A small protein binder for a DUF2251 domain-containing protein

The surface covered by this binder ran across a sheet of the target, a DUF2251 domain-containing protein, and onto the loops around it. It offered exposed tyrosines and small aliphatic side chains, several acidic residues toward one side, and a loop bearing two phenylalanines, a proline and a methionine.

The target sequence: MQSLLFTPGDAYLAADSSTYPWYVVFEDEGVAAYFYACDRTRGTDDDAIVDAMLVYNVSSLRDPEKQRLASIQWSRDGMQAVMYLDGVAQGLFDFAKRIGSCRLDFPNFMAAQGETWRQSSHAWDDEALRTFESGLYAEPAN

The starting minibinder, 65 residues long: KRLKFIPKIPESDLEILSEDEDGIVTAHVKNTDIYLKIKEEDGQLKAKGFNKDGKFLFENELEII

Predicted complex (target, then binder):
Amino acid sequence: MQSLLFTPGDAYLAADSSTYPWYVVFEDEGVAAYFYACDRTRGTDDDAIVDAMLVYNVSSLRDPEKQRLASIQWSRDGMQAVMYLDGVAQGLFDFAKRIGSCRLDFPNFMAAQGETWRQSSHAWDDEALRTFESGLYAEPAN
Amino acid sequence: KRLKFIPKIPESDLEILSEDEDGIVTAHVKNTDIYLKIKEEDGQLKAKGFNKDGKFLFENELEII
């Protein structure tokens, strides 16, 4: 798990898959914070983004000067990543299925962009999260 | 390193509802409960997203494709 203590308005936390050329990014760019799924085989920087979901709008936060803890956890097989904010899951990316699950149900505005994650509905999926969390410490199945 | 995400929405996914006297266009994103208020500033579209009850959801640049 990689973590960042930050104050809303400027934050960047990236975490690589241990196994695949994939990474995820949490970034607060001053107006809003997003969680990104990125694939190095697609390109670099913005061109690597295959899915994107909103975490929060800075203007909508209560106590915007309060420090928060961002955390990113990868699954043991390196295929799924979850971002947490103060211990509360905000989003899940499944790189094997090419699906994002967003707590805010942020629309998939990338679905019409060629070979992006067209099936990524961003619908929040509590069972996917529960399965992810239960698998963090379990032995790999055959 | 900073990433820049700009939502890209097909014109066919937007239903234009109105335009006010300041040039702000209100549109509905088809098959969602998302409504956009769209304004052009310096050659770039800017959008604010709202739910059907008028609650602010997000703000970003926008590209219509």
């Amino acid at each position: 798990m990689q973590s960042l203590l930050f104050t809303p308005g400027d934050a960047y936390l990236a975490a690589d898959s241990s196994t695949y050329p994939w990474y995820v990014v949490f970034e607060d760019e001053g107006v809003a914070a997003y969680f990104y799924a990125c694939d190095r085989t697609r390109g670099t920087d913005d061109d690597a983004i295959v899915d994107a979901m909103l975490v929060y709008n800075v203007s909508s936060l209560r106590d915007p000067e309060k420090q928060r803890l961002a955390s990113i956890q990868w699954s043991r097989d390196g295929m799924q990543a979850v971002m947490y904010l103060d211990g509360v899951a905000q989003g899940l990316f499944d790189f094997a299925k090419r699906i994002g699950s967003c707590r805010l149900d942020f629309p998939n505005f990338m679905a019409a962009q060629g070979e992006t994650w067209r099936q990524s509905s961003h619908a929040w999926d509590d069972e996917a999260l529960r399965t992810f969390e239960s698998g963090l410490y379990a032995e790999p199945a055959n | 390193k900073r990433l820049k995400f700009i939502p890209k929405i097909p014109e066919s996914d937007l239903e234009i509802l109105s335009e006010d006297e300041d040039g702000i266009v209100t549109a509905h994103v088809k098959n969602t409960d998302i409504y956009l208020k769209i304004k052009e500033e310096d050659g770039q579209l800017k959008a604010k997203g709202f739910n059907k009850d008028g609650k602010f959801l997000f703000e970003n640049e926008l590209e219509i494709i």

All structures and effects on binding described here came from a predictive model, and none was measured in a laboratory.

At the start, the binder's first few residues lay along the acidic side, with Leu3 resting against target Val25, Tyr36, Asp45 and Ile49. Binder Pro7, Ile9 and Phe58 gathered around target Phe109. Each mutant was built on the best design so far and compared with it.

The first mutant was Glu59Pro, in the binder's last strand, where the glutamate had grazed target Val31, Tyr34 and Asn57. It ranked lower and was set aside. The model could not place it reliably, perhaps because proline lacks an amide hydrogen and restricts the backbone, both awkward in a strand.

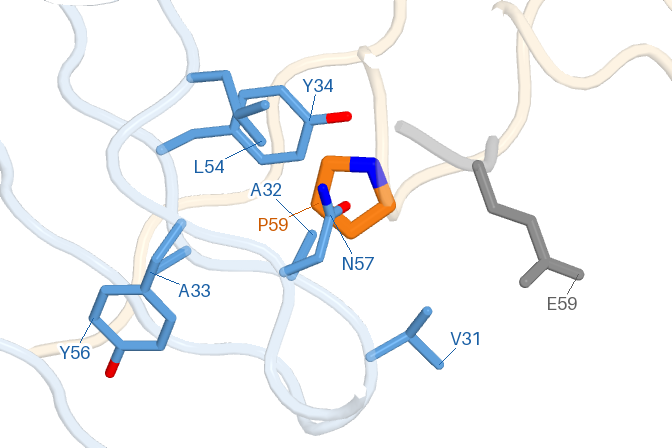
Glu59Pro laid onto the earlier pose near target Val31, Tyr34 and Asn57, with the old side chain gray, the new one orange and target residues blue. In every panel, a dashed line is a polar contact in that particular model; the discussion ignores those that don't recur across predictions.

Next came Phe5Val + Pro7Phe. Phe5, in the binder's opening loop, had touched target Tyr34, Tyr36, Ala52, Phe106 and Met110, while Pro7, in the first strand, had touched Phe109. Predicted affinity increased, and both substitutions were kept. Val5 now sat against target Ile49 and Met110, and Phe7 reached Tyr34, Phe106 and Phe109. Among other shifts, binder Thr32 met target Pro107, and binder Asn60 lost its hydrogen bond to Tyr34. The aromatic cluster may have been easier to fill from position 7, although the two substitutions were not tested apart.

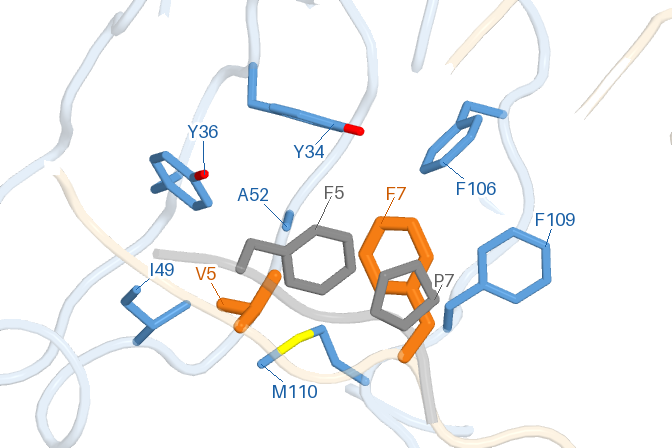
Phe5Val + Pro7Phe among target Tyr34, Ile49, Phe106, Phe109 and Met110.

Lys8Arg changed a first-strand residue that had touched target Ala111 and formed a backbone hydrogen bond with the backbone of Phe109. This mutant ranked higher and was carried forward. Arginine kept the hydrogen bond and lost the Ala111 contact, while binder Leu3 picked up target Tyr12. These small shifts did not clearly explain the gain.

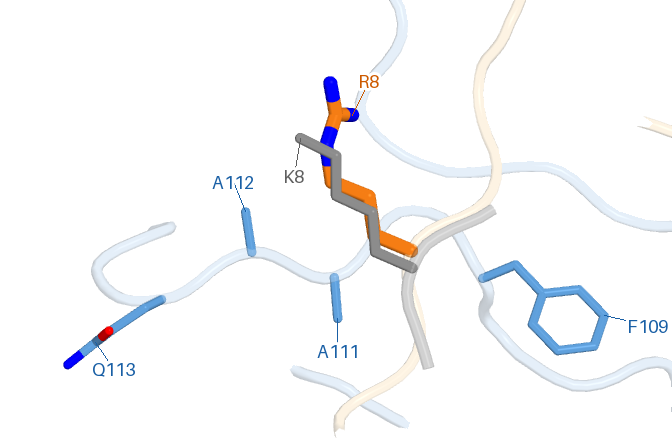
Lys8Arg beside target Phe109, Ala111, Ala112 and Gln113.

Asn60Asp altered a last-strand residue that by now had no stable contact with the target. Predicted affinity decreased sharply, and asparagine stayed. No dependable bound arrangement emerged. Aspartate replaces a hydrogen-bond donor with a negative charge, which might be costly in sheltered surroundings near target Tyr34.

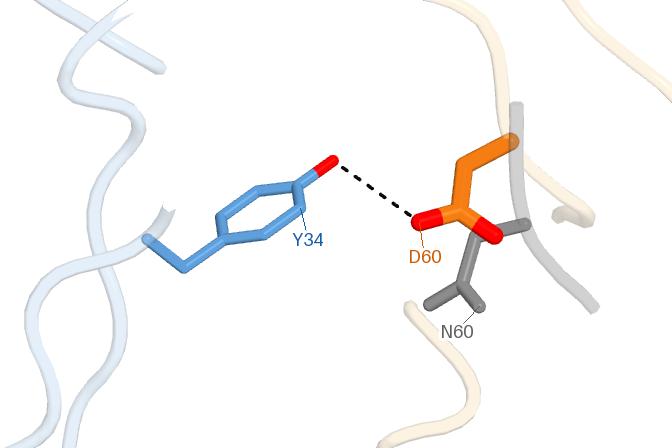
Asn60Asp near target Tyr34.

Farther along that strand, Leu62Ile changed another residue without a lasting target contact. It ranked far higher and became the best design so far. Isoleucine also stayed off the target, but binder Ile34 gained target Phe106, and binder Phe58 lost Phe109. Beta-branched side chains favor strands, so the binder's own sheet may have benefited, though the contacts alone did not account for so large an effect.

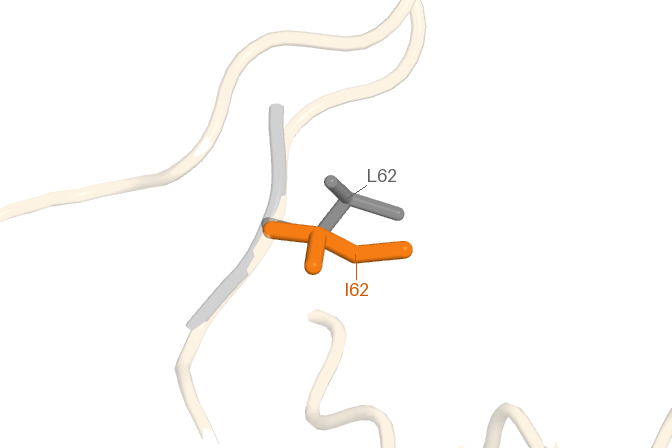
Leu62Ile, with no target residue near enough to draw.

Arg8Lys + Asn60Asp restored lysine where arginine had bonded through its backbone to target Phe109, and replaced Asn60, still without a steady partner. The pair was expected to hurt binding badly and was dropped. The model found no convincing placement. Asp60 had done similar damage alone, so the lysine need not have been responsible.

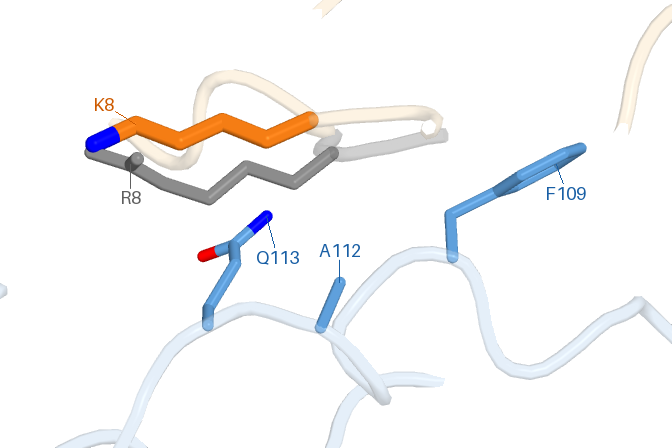
Arg8Lys with target Phe109, Ala112 and Gln113.

Phe7Ala removed the ring that lay against target Tyr34, Phe106 and Phe109. The mutant ranked far lower, and its position on the target became uncertain. A methyl group presumably could not fill the space among those aromatic side chains, which supported a central role for Phe7.

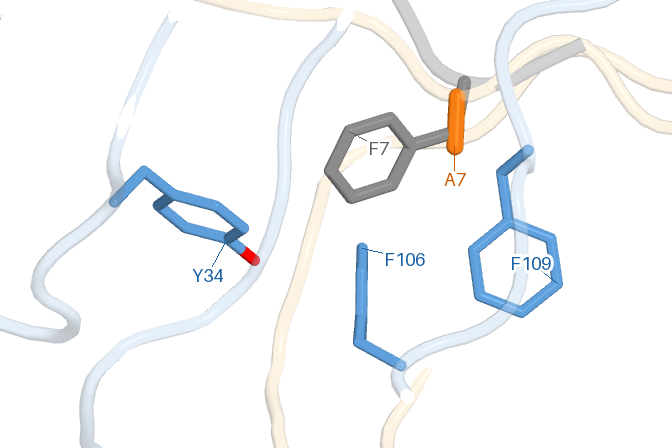
Phe7Ala amid target Tyr34, Phe106 and Phe109.

Lys55Leu replaced a loop lysine that had only brushed target Ser60. Predicted affinity was essentially unchanged, and lysine was retained. Leucine brushed the same serine, while binder Phe58 regained target Phe109 and binder Ile34 lost Phe106. This peripheral site apparently gave a hydrophobic side chain little to bury itself against.

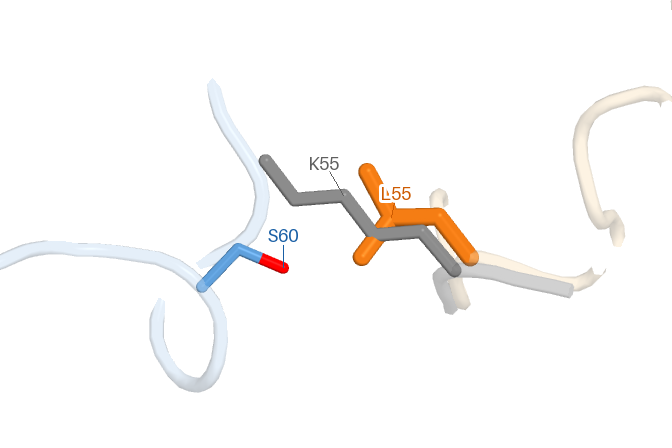
Lys55Leu next to target Ser60.

Asn60Asp then appeared alone on the design carrying Ile62, where the asparagine had no persistent target contact. Again it ranked far lower, with no reliable placement. Whatever Ile62 contributed, it did not seem to make a carboxylate tolerable here.

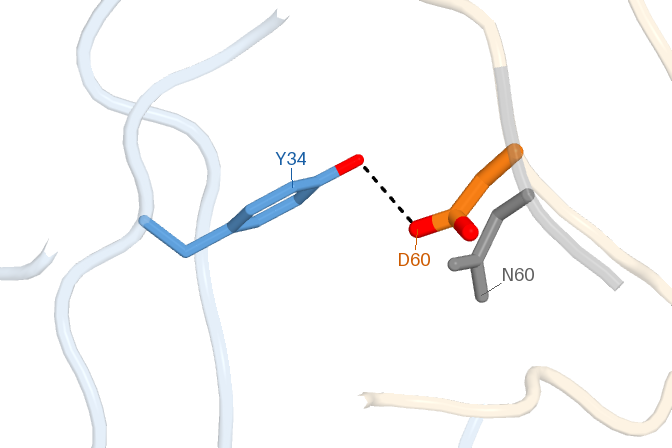
Asn60Asp and the nearby target Tyr34.

In Lys4Arg + Ala47Ile, the loop lysine had made a backbone hydrogen bond to target Asp46, and the fifth-strand alanine had no regular target partner. A large decrease in predicted affinity ruled the pair out. Arg4 preserved the bond, Ile47 stayed off the target, and binder Phe58 and Glu59 even gained contacts. The bulkier isoleucine may have crowded the binder's fold, but its effect was not isolated.

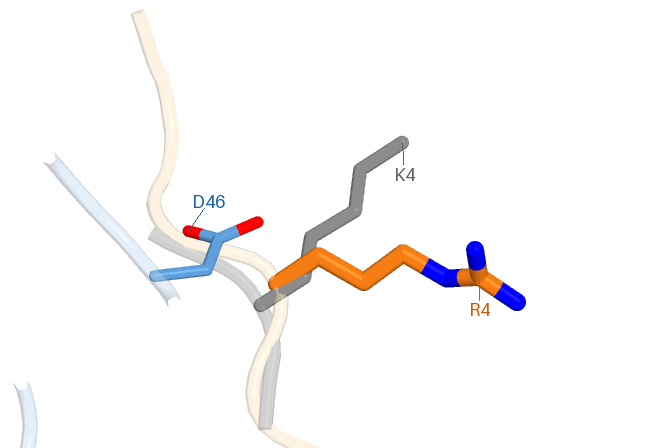
Lys4Arg beside target Asp46.

Lys4Arg + Ile65Val combined the same loop substitution with a shortening of the binder's last residue, which had rested on target Ala112. This mutant ranked lower. The Asp46 bond survived, but Val65 scarcely reached Ala112. Binder Leu3 lost target Tyr12 and binder Ile34 lost Phe106, despite gains at Arg8 and Phe58. Looser packing was a possible cause, as was Arg4, which both pairs shared.

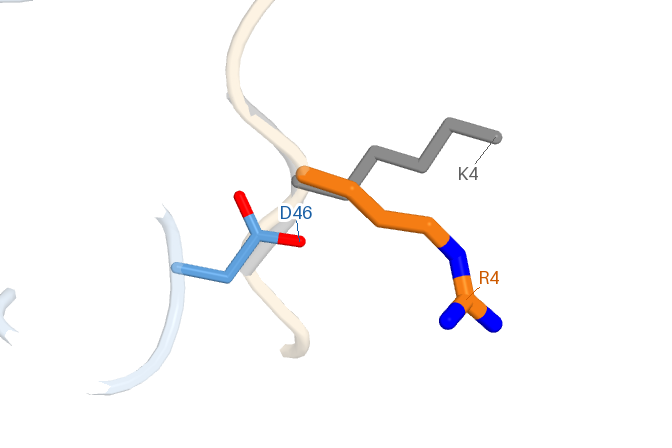
Lys4Arg, from the pair with Ile65Val, near target Asp46.

His28Arg changed a third-strand residue with no consistent hold on the target. It was expected to hurt binding and was not kept. Arginine found no target partner either. Contacts shifted at the binder's amino terminus, where Lys1 gained a salt bridge to target Asp45 while Arg2 and Leu3 lost Tyr12, but the link to position 28 was unclear.

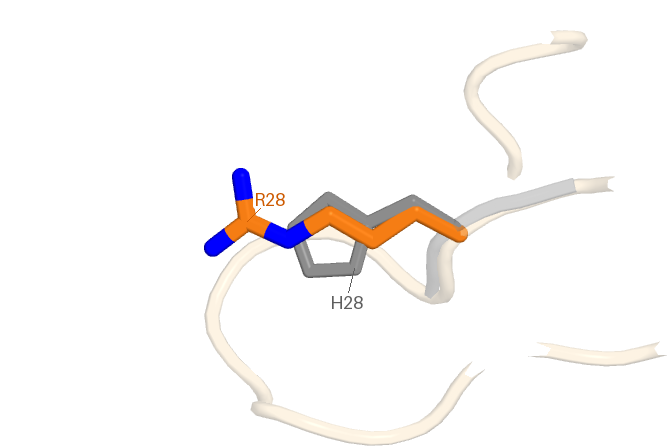
His28Arg, with no target residue within drawing distance.

Glu21Asp + Asn60Asp involved a loop glutamate and the last-strand asparagine, neither steadily touching the target. Predicted affinity fell steeply, and the model could not settle on a complex. Every mutant containing Asp60 had behaved this way, so little could be learned about Asp21.

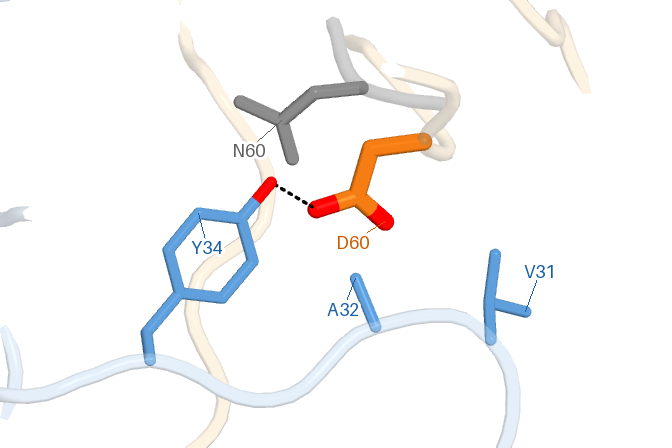
Asn60Asp with target Val31, Ala32 and Tyr34.

Lys55Gln + Phe58Leu changed the lysine skimming target Ser60 and the last-strand ring lying against Phe106. The pair ranked far lower. Gln55 had no stable contact, while Leu58 still reached Phe106. Since position 55 had tolerated leucine, loss of the aromatic ring seemed the likelier cause, though glutamine was never tested alone.

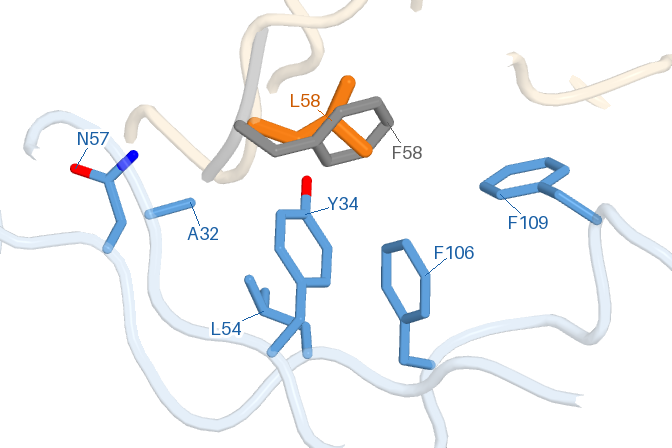
Phe58Leu among target Tyr34, Leu54, Phe106 and Phe109.

For Arg2Met + Ile9Leu, the loop arginine had leaned on target Tyr12 and made a backbone hydrogen bond to Glu27, and the first-strand isoleucine had touched Phe109. Together they were expected to hurt binding greatly. Met2 kept the bond but lay against Glu27 instead of Tyr12, binder Leu3 also lost Tyr12, and Leu9 still met Phe109. Removing a positive charge near acidic residues, or beta branching from a strand, could each have mattered.

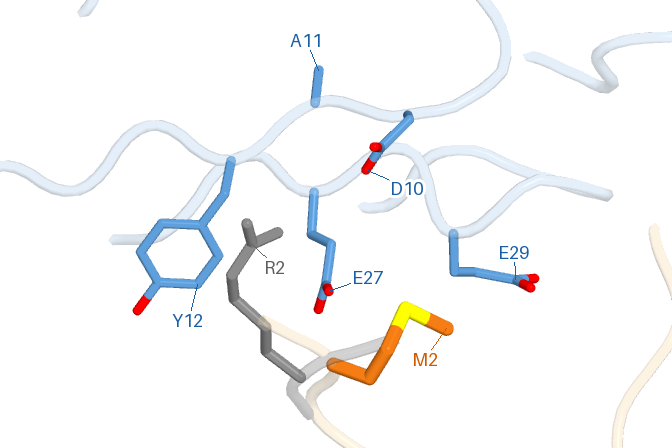
Arg2Met near target Asp10, Tyr12, Glu27 and Glu29.

Phe7His + Ile9Val altered two residues touching target Phe109, with Phe7 also contacting Tyr34 and Phe106. This mutant ranked far lower and could not be placed with confidence. A smaller, polar ring probably suited the aromatic cluster poorly, in keeping with the alanine result, although the shorter valine may have contributed.

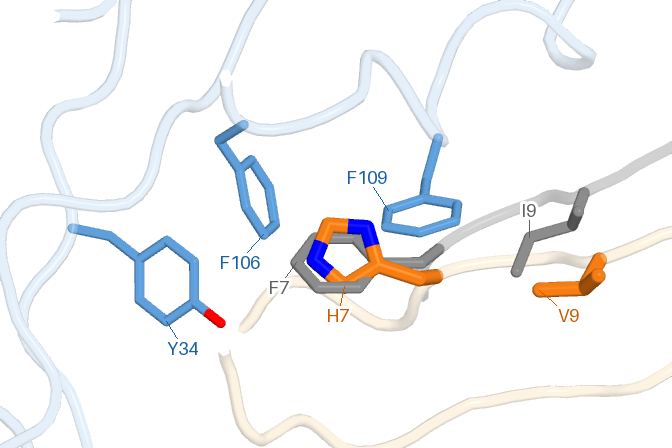
Phe7His + Ile9Val with target Tyr34, Phe106 and Phe109.

The best design overall carried Phe5Val + Pro7Phe + Lys8Arg + Leu62Ile. It ranked far higher than the start, and its interface was predicted with confidence.

Its sequence: KRLKVIFRIPESDLEILSEDEDGIVTAHVKNTDIYLKIKEEDGQLKAKGFNKDGKFLFENEIEII

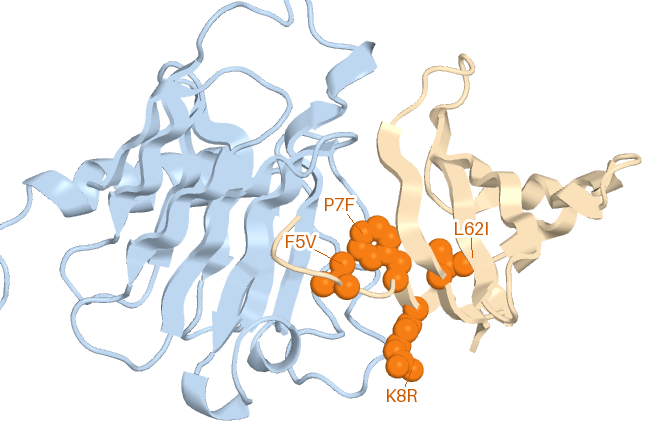
The final complex, with the target pale blue, the binder pale orange and the side chains that differ from the start as orange spheres.

Against this target, the predictions favored hydrophobic coverage of Tyr34, Phe106 and Phe109. The clearest need was a large nonpolar ring at binder position 7, supported by Ile9, Ile34 and probably an aromatic residue at 58. Aliphatic Leu3 and Val5 covered the patch around target Tyr36 and Ile49, while backbone hydrogen bonds tied the binder to target Glu27, Asp46, Asn57 and Phe109. The predictions also preferred arginine at binder position 8 and isoleucine at 62, for reasons the contacts left open.

They disfavored aspartate at binder position 60, alanine at 7, proline at 59 and arginine at 28. Evidence from paired substitutions argued more tentatively for leaving binder Arg2, Lys4, Ile9, Ala47 and Ile65 as they were.